Target, Integrase SAM-like N-terminal domain-containing protein from Nitrososphaerota: MINQRSVIIFNHAISSESTKTGYLNELKRFKEFYKIRDYDSLTTIEPKKLNIMIEDYIMSRIGKAERSSLNHSLSALDLFFSMNDITLNFKKIKKTQKQSCRC

Starting nanobody, numbered sequentially along the chain: QVQLVESGGGLVQPGGSLRLSCAASGINLDGYSVGWYRQAPGKQRELVARSSIKGVASYADSVKGRFTISRDNDKSTVYLQMNSLKPEDTAVYYCNILDLRNLKDSTDESWGQGTQVTVSS

Here is the predicted structure of the unmutated complex.
Amino acid sequence: MINQRSVIIFNHAISSESTKTGYLNELKRFKEFYKIRDYDSLTTIEPKKLNIMIEDYIMSRIGKAERSSLNHSLSALDLFFSMNDITLNFKKIKKTQKQSCRC
Amino acid sequence: QVQLVESGGGLVQPGGSLRLSCAASGINLDGYSVGWYRQAPGKQRELVARSSIKGVASYADSVKGRFTISRDNDKSTVYLQMNSLKPEDTAVYYCNILDLRNLKDSTDESWGQGTQVTVSS
Repeated sequence: MINQRSVIIFNHAISSESTKTGYLNELKRFKEFYKIRDYDSLTTIEPKKLNIMIEDYIMSRIGKAERSSLNHSLSALDLFFSMNDITLNFKKIKKTQKQSCRC
Repeated sequence: QVQLVESGGGLVQPGGSLRLSCAASGINLDGYSVGWYRQAPGKQRELVARSSIKGVASYADSVKGRFTISRDNDKSTVYLQMNSLKPEDTAVYYCNILDLRNLKDSTDESWGQGTQVTVSS
């Protein structure tokens, strides 16, 4: 069980156990991509930098993951940060996704 | 803290090409998100191209297919190859890097002084 405050808050927004598990797996993948030790540390990152980190993370997965998997990742991240009172520009993140290629 | 020096700007005819360089002296670019921005007189600075920490590129719609961002982490250099230039590409071009390894330092973003690109017949 994950006892970090940020995850407890996040889980309260989710009624389905399968969704909790799926979204937590997405958060874990993101955290491990940046080698971040715990979930509460994600909430201390300056929001402008965090927005770029999510953009770079999604860009890194273009051509490696299906669009539905990328959208699932974005849904989990959006909920996690919004529930922890962190406002991010997901319109910009989605535009970056559309403008990205593995050239 | 990190010094960025852009070069390669100049005057070019429509349809021409330029290659911009950005030297980030004293650092390896592994772990940095890098990008090129531009600003025309009287307009907001806009993103032109970005290269993620894994080297995946993203381009503004107006330059896609004409511009190519690249990086050489070991030479601490970021490039922008600009082909098929149009008068609307006229702007000061700025290099930007952001250290994604340091999650607590608000001063980890660096900008160059800019290099002028002018596309005119």

Every structure and binding outcome described here was predicted by computation, and none was measured.

## Candidate 1: S106P

S106P, in the binder's CDR3, ranked level with the starting design. The serine had no consistent partner on the target, whereas the proline rested against target E46. That added contact brought no evident benefit, and the starting design remained the baseline.

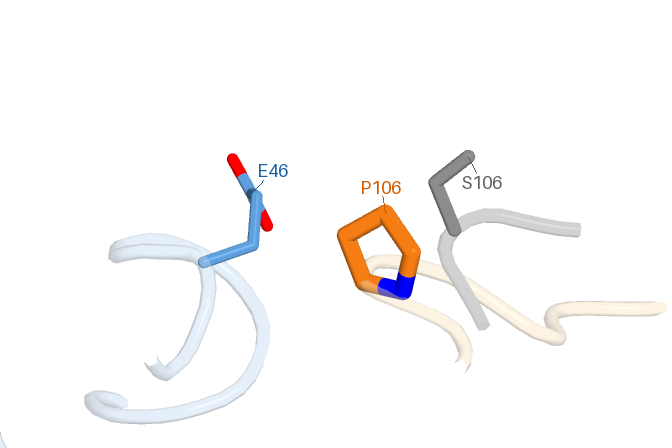
S106P beside target E46, with the old side chain in gray, the new one in orange and the target in blue. In every panel, a dashed line is a polar contact in that particular model; the description keeps to bonds found in a majority of the models.

## Candidate 2: L103W

L103W, also in CDR3, scored above the baseline. The leucine had sat against target I36, I45 and M53, and the tryptophan kept these contacts while reaching S41. Its broad ring probably covered this mostly hydrophobic patch more fully. Elsewhere, binder I53 gained packing against target D56, and binder S33 lost its hydrogen bond to that residue. L103W was carried forward.

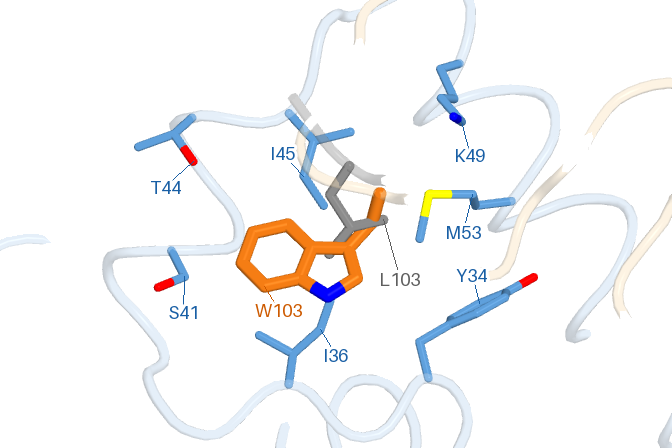
L103W among target residues including I36, S41, I45 and M53.

## Candidate 3: S58L

The CDR2 edit S58L was disfavored by the calculation. The serine had touched target M59 and S100; the leucine kept M59 but exchanged S100 for T96 and Q99. Binder Y59 lost its backbone hydrogen bond to target Q99, while binder K64 gained a bond to the Q99 backbone. The larger side chain may have disturbed the pairing of the two main chains, and it was not kept.

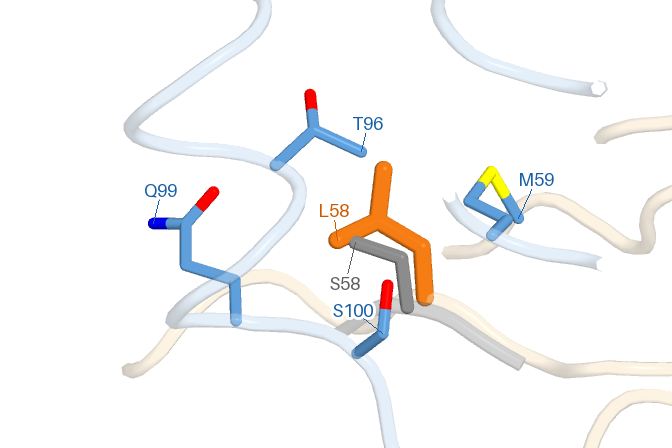
S58L with target M59, T96, Q99 and S100.

## Candidate 4: S52I and T107W

S52I in CDR2 and T107W in CDR3 together ranked far below the baseline. Binder S52 had lain against target D56 and M59 and hydrogen-bonded to S60. Binder T107 had touched target K48 and hydrogen-bonded to E46 and the K49 backbone. The candidate could not be placed reliably, so its contacts were unknown. Both edits replaced a small hydroxyl-bearing residue with a bulkier hydrophobic one, and either could have been responsible.

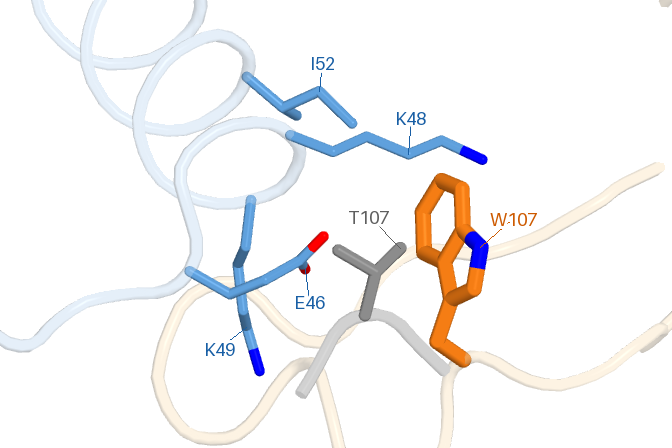
T107W laid onto the earlier design's pose, near target E46, K48, K49 and I52.

## Candidate 5: Y59S

Y59S in CDR2 was predicted to be tolerated, with no gain to displace the baseline. The serine lost the tyrosine's contact with target C101 but preserved the backbone hydrogen bond to target Q99. Binder T107 also lost its hydrogen bond to target E46. The aromatic ring appeared dispensable, as might be expected where a residue interacts through its main chain.

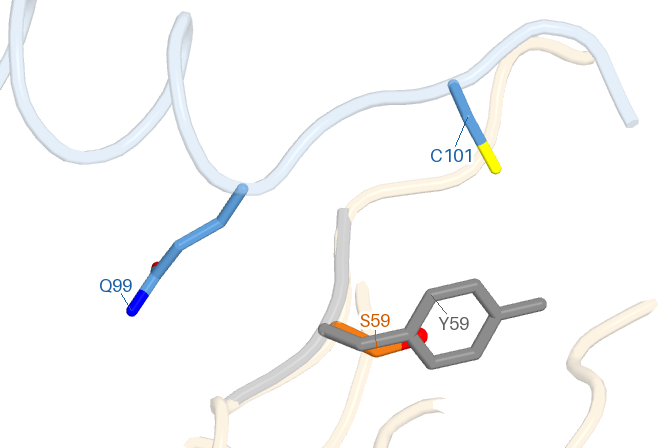
Y59S with target Q99 and C101.

## Candidate 6: S33T and R50Q

Combining S33T in CDR1 with R50Q in CDR2 was predicted to be severely damaging. Binder S33 had only grazed target D56. Binder R50 had formed salt bridges with target E55 and D56 and touched M59, although it lay near the like-charged K92. No dependable model of the new complex emerged. Losing the positive charge beside the acidic pair was a possible cause, but its effect could not be separated from that of S33T.

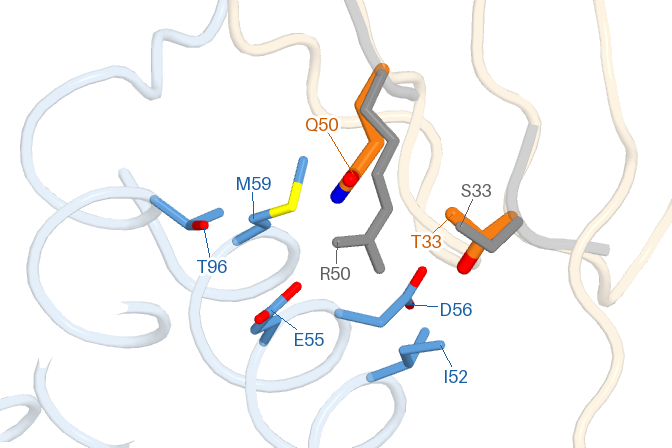
R50Q and S33T laid onto the earlier design's pose, with target I52, E55, D56, M59 and T96.

## Candidate 7: S52N

S52N on its own scored far below the baseline. The binder's serine had fitted against target D56 and M59 while hydrogen-bonding to S60; with asparagine, the binding arrangement was uncertain. Asparagine is also polar and can form hydrogen bonds, so the result suggested that this site depended on serine's small size or the exact reach of its hydroxyl.

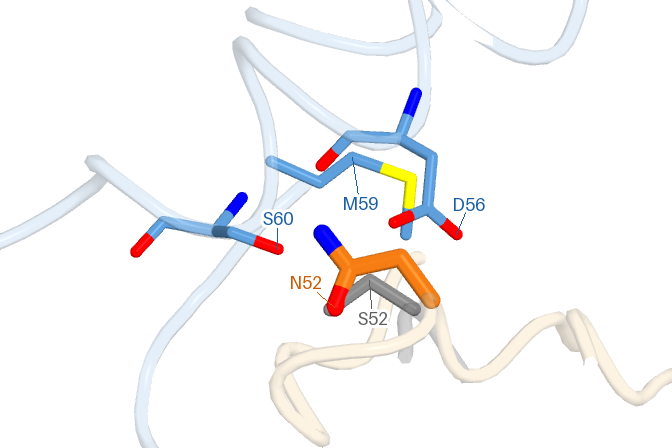
S52N laid onto the earlier design's pose, beside target D56, M59 and S60.

## Candidate 8: L100F

With L100F in CDR3, the design ranked much lower. The leucine had nestled against target Y34, M53 and D56, and no trustworthy contacts could be assigned to the phenylalanine. Since both are hydrophobic, shape was the likelier problem. A rigid aromatic ring may not have fitted here, even though one had suited binder position 103.

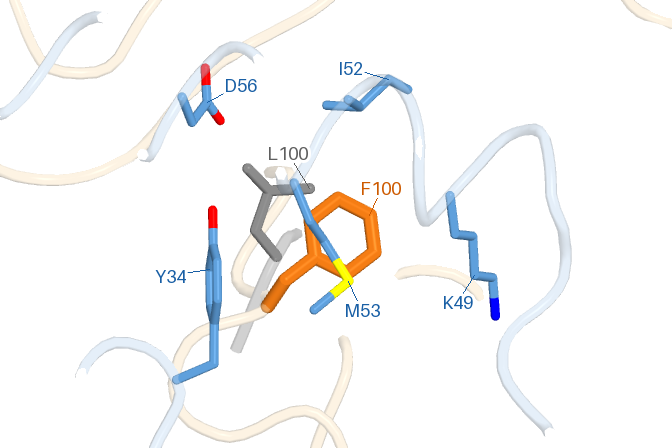
L100F with target Y34, K49, I52, M53 and D56.

## Candidate 9: L98G

L98G in CDR3 was strongly disfavored. The leucine had covered target I52, and without it the calculation found no convincing placement for the binder. Glycine removes the hydrophobic side chain and makes the backbone more flexible, so lost packing, a looser loop or both could have contributed.

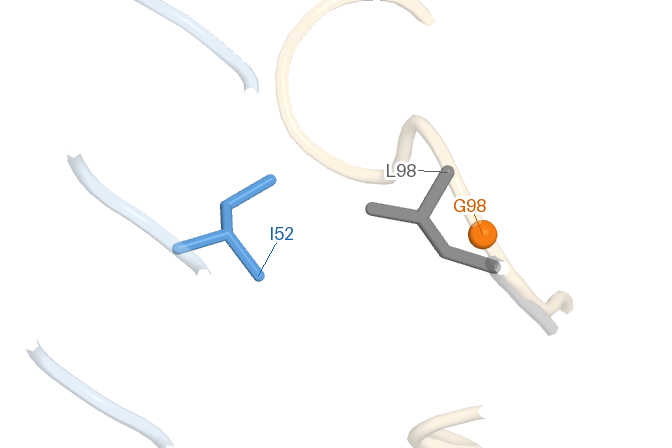
L98G laid onto the earlier design's pose, next to target I52.

## Candidate 10: S33N and S52Y

The pair S33N in CDR1 and S52Y in CDR2 ranked far lower than the baseline. Binder S33 had made marginal contact with target D56, while binder S52 had engaged target D56, M59 and S60. The new complex was too uncertain to interpret. Crowding by the tyrosine would be consistent with the isoleucine and asparagine candidates at position 52, though S33N may have played a part.

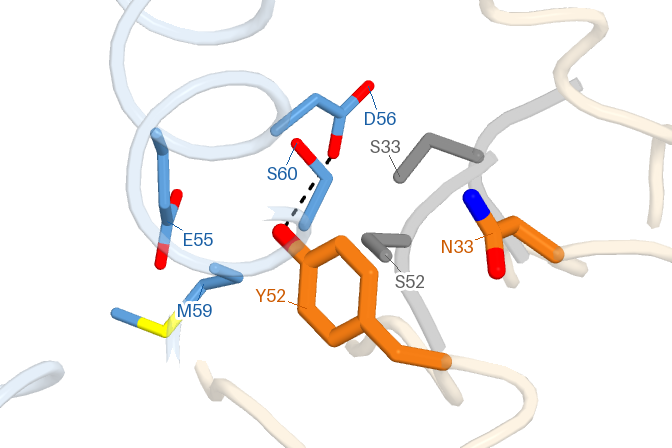
S52Y and S33N with target E55, D56, M59 and S60.

## Candidate 11: S106P and T107V

S106P and T107V, neighbors in CDR3, were together favored by the calculation. Binder S106 had only brushed target E46 and K49, and the proline settled against E46. The valine gave up the threonine's hydroxyl but hydrogen-bonded to target E46 through its backbone and lay against K48 and K49. Binder D105 gained a backbone hydrogen bond to target K49, while binder S58 lost contact with target S100.

Because S106P alone had changed little, the gain probably came from the valine or from the combination. Lysine has a long nonpolar stem, which may have suited valine's methyl groups. Both edits joined L103W in the baseline.

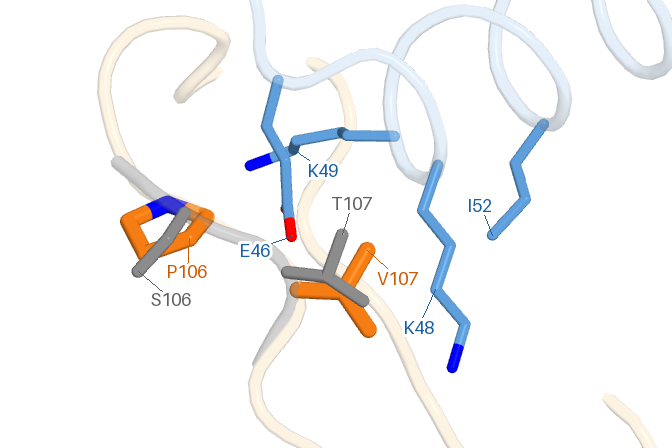
T107V and S106P with target E46, K48, K49 and I52.

## Candidate 12: Y59T and D99W

Y59T in CDR2 with D99W in CDR3 scored below the new baseline. Binder Y59 had been in faint contact with target Q99, and the threonine found no lasting partner. Binder D99 had made a backbone hydrogen bond to target K49, which the tryptophan merely skimmed. Binder R50 lost its bonds to target E55 and the I52 backbone, although binder S33 and S52 gained contacts. The lost bond to K49 may have mattered, but neither edit was tested alone.

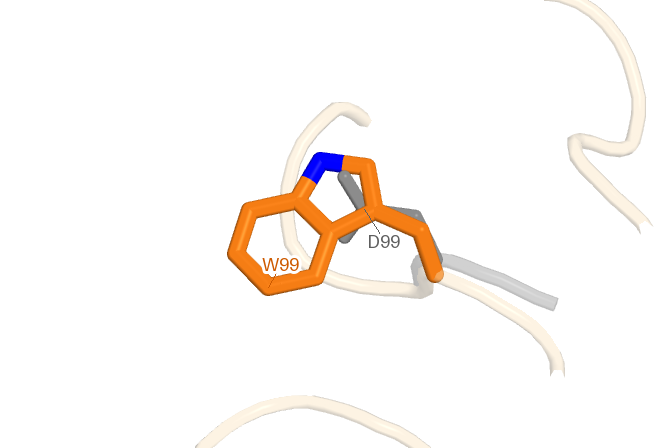
D99W, with no target residue close enough to be drawn.

## Candidate 13: N28T and L98I

N28T in CDR1 plus L98I in CDR3 was predicted to be advantageous. Binder position 28 had no steady contact before or after, and isoleucine at 98 met target I52 as leucine had. Elsewhere, binder S58, Y59 and V107 gained packing against target S100, C101 and E46, respectively. Binder R50 lost its salt bridge to target E55 and its hydrogen bond to the I52 backbone, but also left the like-charged K92.

Contacts at the edited positions did not explain the gain, which may have reflected a subtle resettling of the interface. Both edits were carried forward.

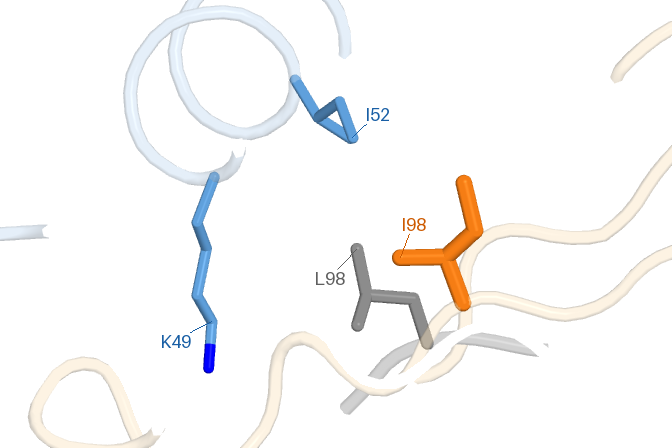
L98I with target K49 and I52.

## Candidate 14: W103M

W103M in CDR3 dropped the design far below the baseline. The methionine still reached target I36 and M53 but lost the tryptophan's contacts with S41 and I45. Binder Y59 and V107 lost packing against target C101 and E46, while binder S33 and S52 gained contacts with target D56. As with the original leucine, a smaller hydrophobic side chain seemed unable to cover the whole patch.

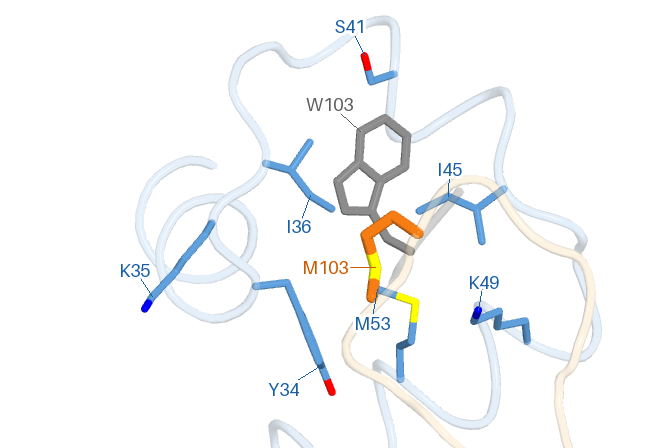
W103M among target residues including I36, S41, I45 and M53.

## Candidate 15: S33L and S58N

The candidate carrying S33L in CDR1 and S58N in CDR2 ranked lower. Binder position 33 went from grazing target D56 to touching I9. Binder position 58 left target M59 and S100, instead meeting L79 and hydrogen-bonding to the A13 backbone. Binder V56 and Y59 lost target R102 and C101. Such different partners suggested that the binder had shifted to a less favorable pose, and neither edit was kept.

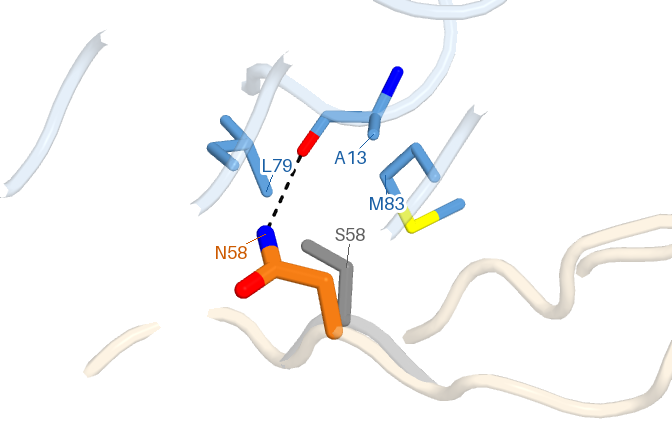
S58N with the old binder laid onto the new pose, near target A13, L79 and M83.

## Candidate 16: V56A and V107S

V56A in CDR2 and V107S in CDR3 were heavily disfavored as a pair. Binder V56 had spanned target M59, S60 and R102, whereas alanine reached only M59. Serine at binder position 107 kept the backbone bond to target E46 and the contact with K49, but replaced packing against E46 with a side-chain hydrogen bond. Binder R50 regained salt bridges to target E55 and D56, while binder I53 and Y59 lost packing. The added polar contacts apparently could not make up for the lost nonpolar ones, though each edit's share was unknown.

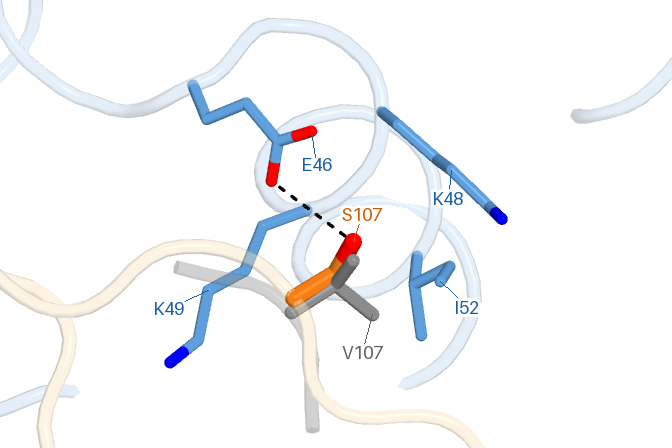
V107S with target E46, K48, K49 and I52.

## Candidate 17: K54G

K54G in CDR2 was predicted to be damaging. The lysine had lain against target F33 and S60, while the glycine made only glancing contact with S60 and R102. New contacts from binder S33 and S52 to target D56 did not compensate. The lysine had formed no salt bridge, so its value probably lay in the packing of its long side chain.

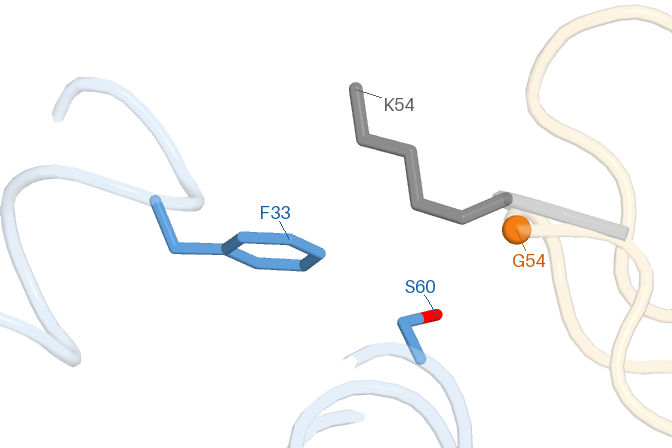
K54G with target F33 and S60.

## Candidate 18: R50L and I53L

R50L and I53L, both in CDR2, scored far below the baseline. Binder R50 had by then kept only a light touch on target M59. Binder I53 had pressed against target F33 and D56, with a backbone hydrogen bond to D56. The candidate's position on the target was unresolved. Altered branching at 53 could have spoiled the fit, but loss of the arginine's charge could not be excluded.

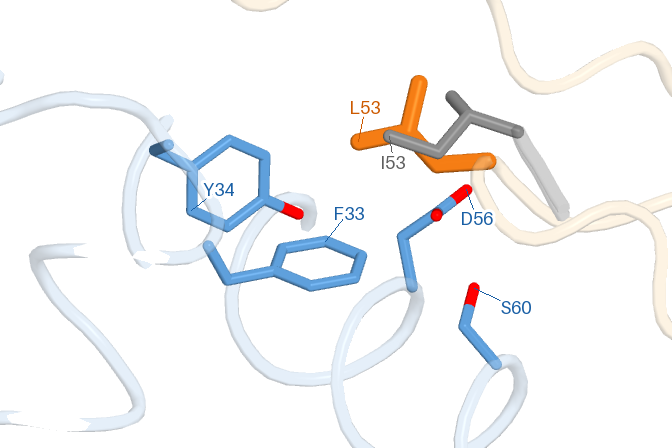
I53L laid onto the earlier design's pose, with target F33, Y34, D56 and S60.

## The resulting design

Candidate 13 was the best overall. It carried N28T, L98I, L103W, S106P and T107V, ranked far higher than the starting nanobody and had a confidently predicted interface.

Final sequence: QVQLVESGGGLVQPGGSLRLSCAASGITLDGYSVGWYRQAPGKQRELVARSSIKGVASYADSVKGRFTISRDNDKSTVYLQMNSLKPEDTAVYYCNIIDLRNWKDPVDESWGQGTQVTVSS

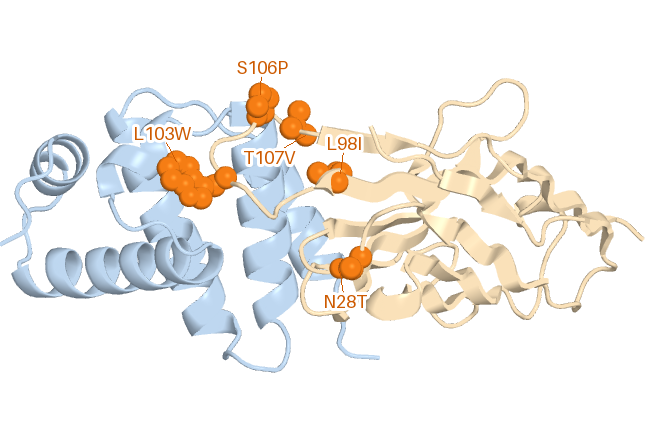
The whole final complex, with the target in pale blue, the binder in pale orange and the side chains that differ from the start as orange spheres.

## What this target wants from a binder

In CDR3, the predictions favored hydrophobic side chains of the appropriate shape. Tryptophan at 103 covered target I36, S41, I45 and M53 and outranked both leucine and methionine, whereas position 100 preferred leucine to phenylalanine. Position 98 suited isoleucine or leucine against target I52. Valine at 107, introduced with proline at 106, was favored beside target E46 and K49, which the loop also held through backbone hydrogen bonds.

In CDR2, the predictions favored a small serine at 52 against target M59 and S60, serine at 58, and lysine over glycine at 54 against target F33. Binder I53 and V56 supplied further packing, although they were only edited in pairs. The backbones of binder A57 and Y59 paired with target C101 and Q99, and the ring at 59 was dispensable when tested alone.

The calculations argued against enlarging binder positions 52, 58 or 100, shrinking 103, and placing glycine at 54 or 98. Replacing binder R50 also looked risky, though the evidence came only from paired edits. Overall, close packing appeared to do more for predicted binding than added side-chain hydrogen bonds or salt bridges.